Client: An arginine on the flagellar brake protein YcgR from Thauera aminoaromatica meets histidine, aspartate and tryptophan side chains from my nanobody.

The target is: MAELSTPSPASPAPLDGGRGDELEKFTLRGARQILQLLQDLITHRGLITAHTGGGHSFMTAVLKVDEERGRVVLDPSPDPQANRRALAAPRLTCVTQLDGIRIQFPLVGLGEGQDKGRPALFAPLPAEMLRLQRREFYRLQVPLAHELSCLLKAEDLARKPVEVSARVIDIGAGGVAVVVPTGAAEFVIGGTLPACRLALPDGEPIELDLEVRNLNRQTQRNGTEQLRVGLRFAALPRAADTRIQRYIFKTERALNAKARGGL

The starting nanobody is: QVQLVESGGGMVQPGGSLRLSCAASGFTFEETAMSWVRRAPGKGPEWVSHISPLAGSLDYADSVKGRFTISRDNAKNTLYLQMNSLKPEDTALYYCARDIDLWSSGKFDIWGQGTQVTVSS

How do they fit together?

Consultant: Every structure and outcome here is a computer prediction, not a measurement. Numbering each chain sequentially, without an antibody scheme, that arginine is target R118, and its nanobody partners are H50, D59 and W103. CDR2 also hydrogen-bonds to target D75, while CDR3 covers target L63 and reaches target R45.

Client: What does S57G do in CDR2?

Consultant: Predicted affinity is far lower, so the start remains the incumbent. Binder S57 rests against target P119 and hydrogen-bonds to its backbone. With glycine, no reliable pose emerges, probably because the hydroxyl is gone and the loop is more flexible.

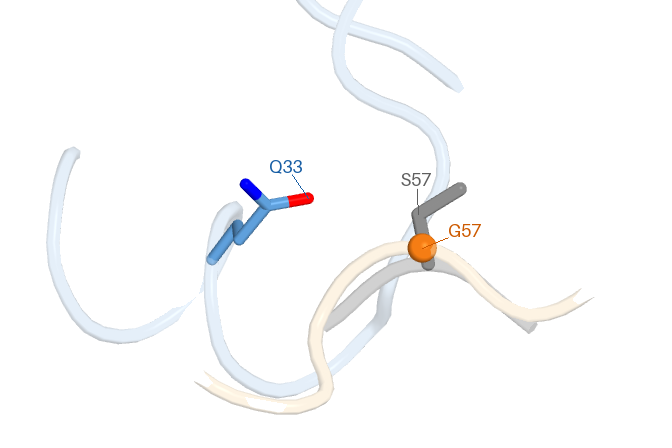
S57G with target Q33, the old binder laid onto the new pose; close-ups show old side chains in gray, new ones in orange and target residues in blue. Throughout, dashed lines are the polar contacts of just the one model drawn; the text goes by what most predictions agree on, which may be fewer bonds.

Client: And H50Y/L58K, in the same loop?

Consultant: This variant is predicted to bind more tightly and becomes the incumbent. Tyrosine lies against target R118 as histidine does, and its larger ring may suit the flat guanidinium group better. Binder position 58 only grazes target P119 with either side chain. Neither swap can take the credit alone.

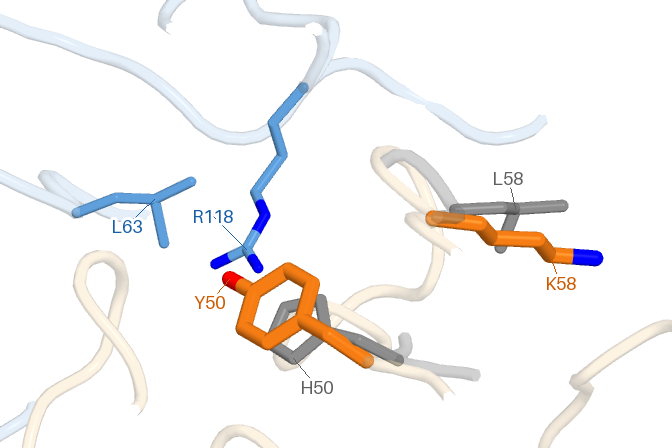
H50Y/L58K with target L63 and R118.

Client: What about E30V/A55V, across CDR1 and CDR2?

Consultant: The modelled interaction gets much weaker, and the nanobody's placement becomes uncertain. In the incumbent, E30 touches target L47, and A55 sits at the edge of target D75 and P78. A branched valine might crowd the CDR2 turn, though either swap could be responsible.

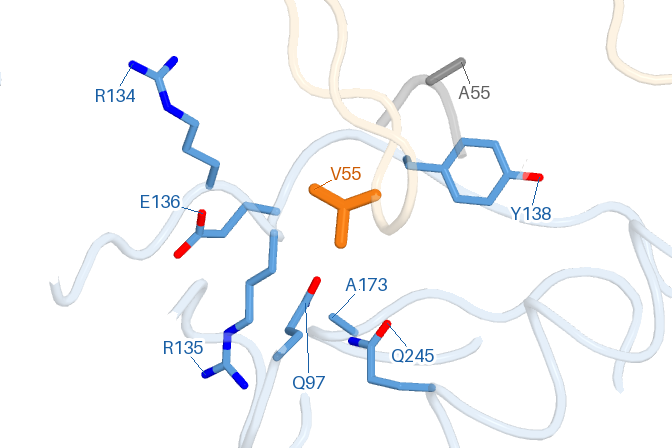
A55V, the old binder overlaid on the new pose, with target Q97, R134, R135, E136, Y138, A173 and Q245.

Client: How does Y50H/K58N fare?

Consultant: It is predicted to be strongly deleterious. Binder Y50's contact with target R118 and K58's glancing one with target P119 give way to an unsettled pose. Losing tyrosine may matter, but the start docks with histidine, so that alone is an incomplete explanation.

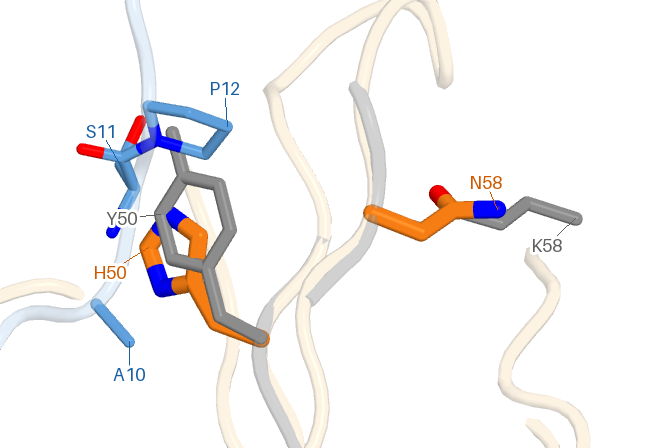
Y50H/K58N, the old binder overlaid on the new pose, with target A10, S11 and P12.

Client: What happens with S52K/P53T/D99E, in CDR2 and CDR3?

Consultant: Predicted affinity falls steeply, with no dependable complex. The incumbent's S52 hydrogen-bonds to target D75, its P53 sits against target L63, and its D99 makes a backbone hydrogen bond with target R45. Lysine may be too long for serine's place despite its complementary charge, and removing proline may loosen the loop. The effects cannot be separated.

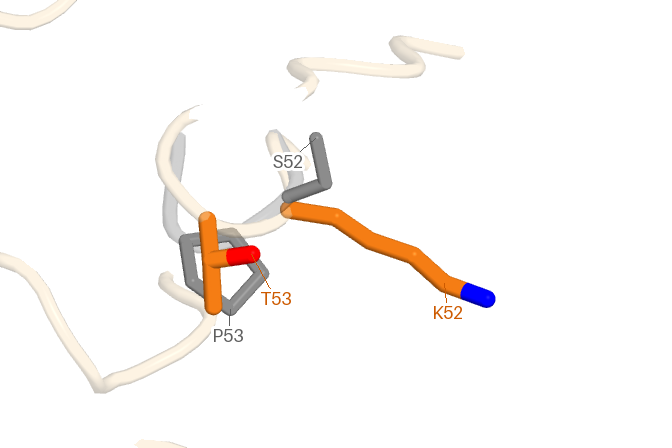
S52K/P53T, with the old binder superimposed on the new pose.

Client: And Y50H/L102I?

Consultant: This pair is predicted to bind far more weakly and has no convincing pose. Before the swaps, binder Y50 meets target R118, and L102 in CDR3 nestles against target R45 and L63. Isoleucine branches nearer the backbone and may fit poorly. Both variants restoring histidine do badly, which suggests a preference for tyrosine without isolating it.

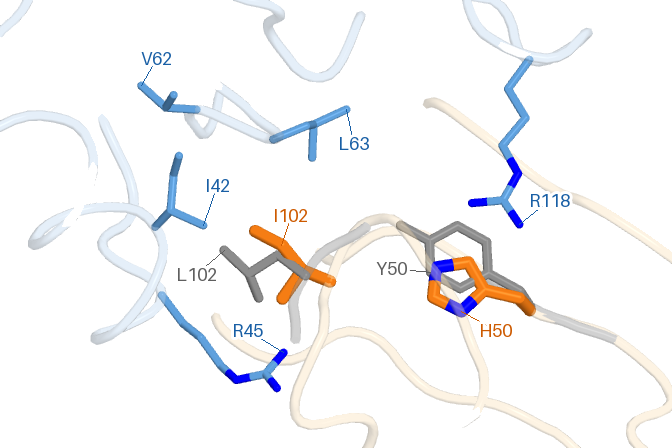
Y50H/L102I, the old binder overlaid on the new pose, with target I42, R45, V62, L63 and R118.

Client: What does D59S do by itself?

Consultant: It is predicted to diminish binding greatly. Binder D59, in CDR2, lies against target R118 and forms a salt bridge with it. Serine is shorter and uncharged, and the docking becomes unreliable, suggesting that this charge pair anchors the interface.

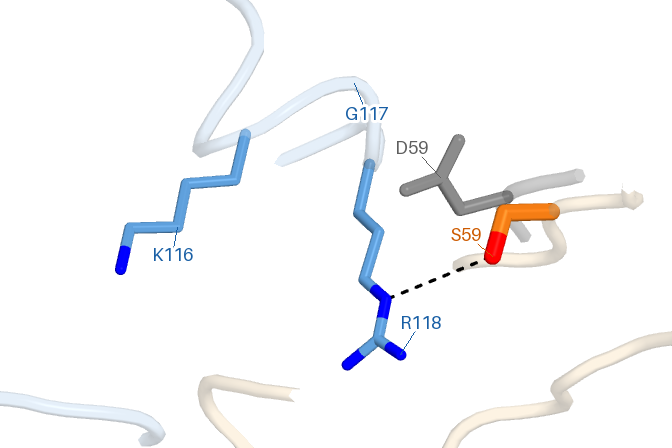
D59S with target K116, G117 and R118.

Client: How about T32Y/A55G/S105T, one swap in each CDR?

Consultant: Together they are predicted to boost binding, giving a new incumbent. Binder Y32 leans on target R45, which threonine hardly reaches. Binder T105 hydrogen-bonds to target R118, which serine only brushes. An unfavorable approach between binder R98 and target R45, both positive, also disappears. Binder G55 stays marginal to target D75 and P78 but may ease the turn. Any of these could contribute.

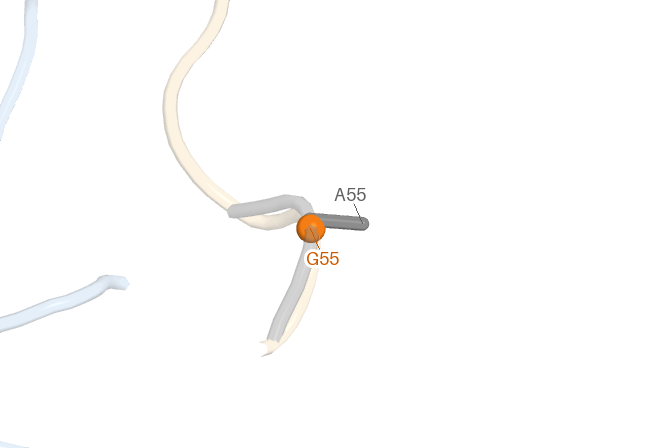
A55G in close-up.

Client: What comes of K58M/T105E?

Consultant: Predicted affinity is lower, so the incumbent stays. Methionine, like lysine, scarcely meets target P119. Glutamate gives up threonine's hydrogen bond to target R118 and only skims that residue. The lost bond is a plausible cause, since an opposite charge still needs suitable geometry.

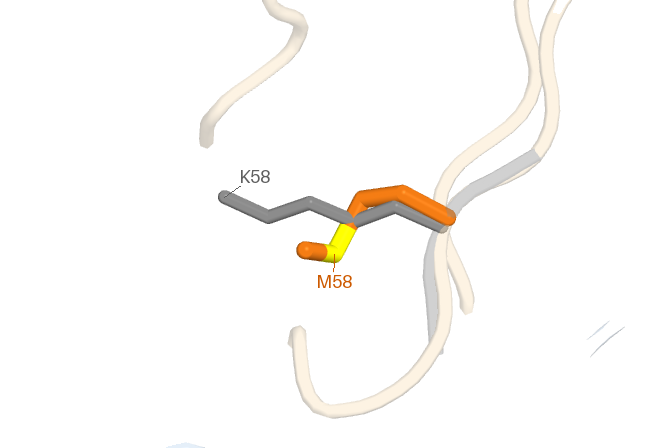
K58M in close-up.

Client: And L102Y/S104E, both in CDR3?

Consultant: The modelled interaction gets weaker. Leucine contacts target I42, R45 and L63, whereas tyrosine contacts target L63, K64 and D115, hydrogen-bonding to the aspartate. Binder position 104 goes from grazing target R118 to having no lasting partner.

Elsewhere, binder S57 gains packing with target P119, and binder W103 a backbone hydrogen bond with target K116. However, binder L54, G56 and W103 lose their contacts with target L47, D75 and L63, respectively. The bulkier ring may shift the whole interface at a net cost.

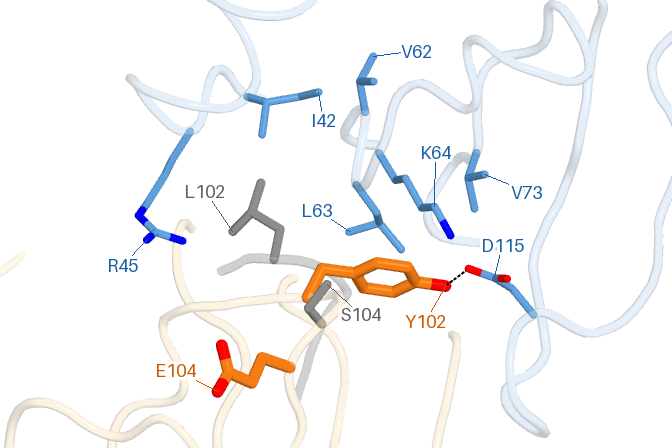
L102Y/S104E with target I42, R45, V62, L63, K64, V73 and D115.

Client: What is the effect of L54S in CDR2?

Consultant: It is predicted to be highly deleterious. Leucine fits against target L47, M59 and T60, with a backbone hydrogen bond to target D75. Serine could in principle keep that bond, yet no trustworthy pose remains, pointing to a need for nonpolar bulk here.

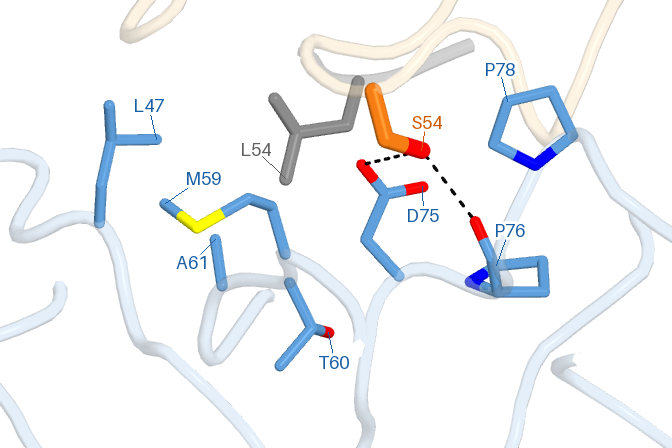
L54S with target L47, M59, T60, A61, D75, P76 and P78.

Client: How does E30R/S104D compare?

Consultant: Predicted affinity is higher, and this variant becomes the incumbent. In CDR3, D104 trades serine's faint contact with target R118 for a salt bridge with target K64. The earlier glutamate makes no such bridge, perhaps because of its length or the accompanying tyrosine. In CDR1, R30 keeps the contact with target L47 while binder E31 loses it, and binder L54 adds packing against target D75. The bridge is an attractive explanation, though the swaps come together.

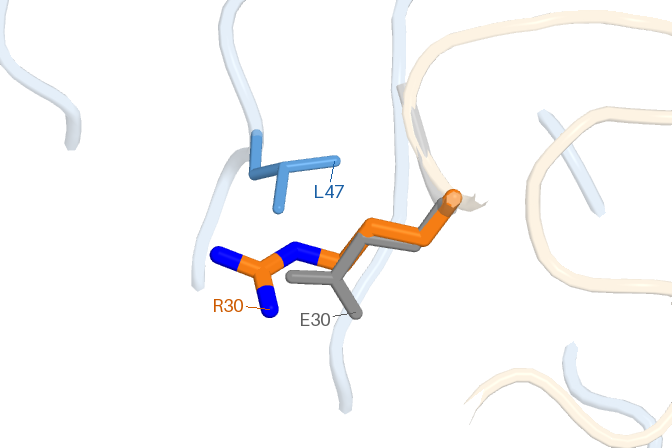
E30R with target L47.

Client: What about R30W/P53N/T105D?

Consultant: It is predicted to bind much more weakly, without a well-defined pose. The swaps replace the binder residues touching target L47 and L63 and hydrogen-bonding to target R118. Earlier variants that remove binder P53 or make position 105 acidic also do poorly, but always alongside other swaps.

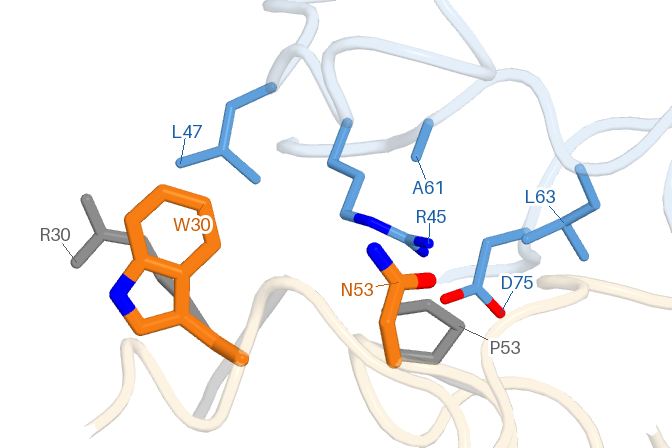
R30W/P53N with target R45, L47, A61, L63 and D75.

Client: And Y32W/D59W?

Consultant: That pair is predicted to diminish binding. Binder W32 still meets target R45, and binder W59 still lies against target R118, but the salt bridge is gone. Binder Y50 and T105 also lose their hold on that arginine, and binder D104 comes near the similarly negative target D115. Tryptophan at 59 may preserve some packing, unlike serine, while displacing its neighbors.

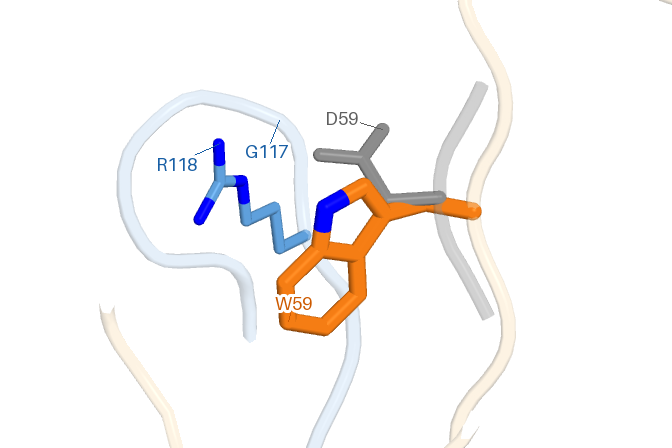
D59W with target G117 and R118.

Client: Which design ranks best overall?

Consultant: The incumbent carrying E30R/T32Y/H50Y/A55G/L58K/S104D/S105T is predicted to bind far more tightly than the start, with a confidently modelled interface.

Its sequence is: QVQLVESGGGMVQPGGSLRLSCAASGFTFREYAMSWVRRAPGKGPEWVSYISPLGGSKDYADSVKGRFTISRDNAKNTLYLQMNSLKPEDTALYYCARDIDLWDTGKFDIWGQGTQVTVSS

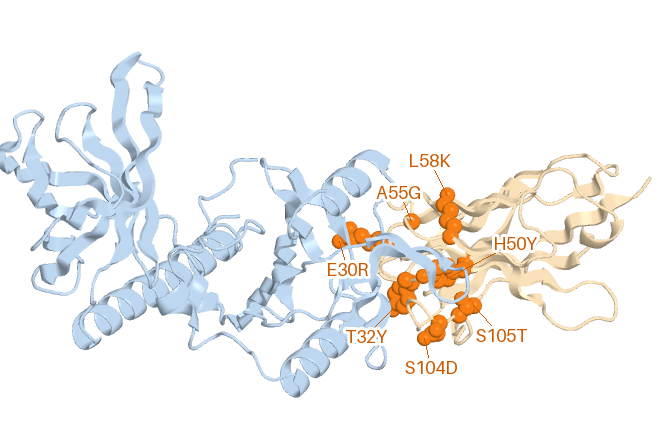
The whole final complex, with the target pale blue, the binder pale orange and side chains that differ from the start as orange spheres.

Client: What does this target want from a binder?

Consultant: The predictions most directly favor three binder residues, each swapped alone: a hydrophobic leucine at 54 for target L47, M59 and T60, a hydrogen-bonding serine at 57 for the backbone of target P119, and an aspartate at 59 for target R118.

Combined swaps suggest adding binder Y50 and T105 around that arginine, an aromatic Y32 against target R45, and a short acid at binder 104 for target K64. The favored design keeps binder S52 and G56 bonded to target D75, and binder P53 and L102 on target L63. Binder W103 spans target L63, K64, V73, D115, R118 and A120 and looks central, although no variant replaces it.

The predictions argue against trimming the CDR2 anchors and, less certainly, against extra bulk at binder 52, 55, 59 or 102, losing the proline at 53, or placing an acid at 105.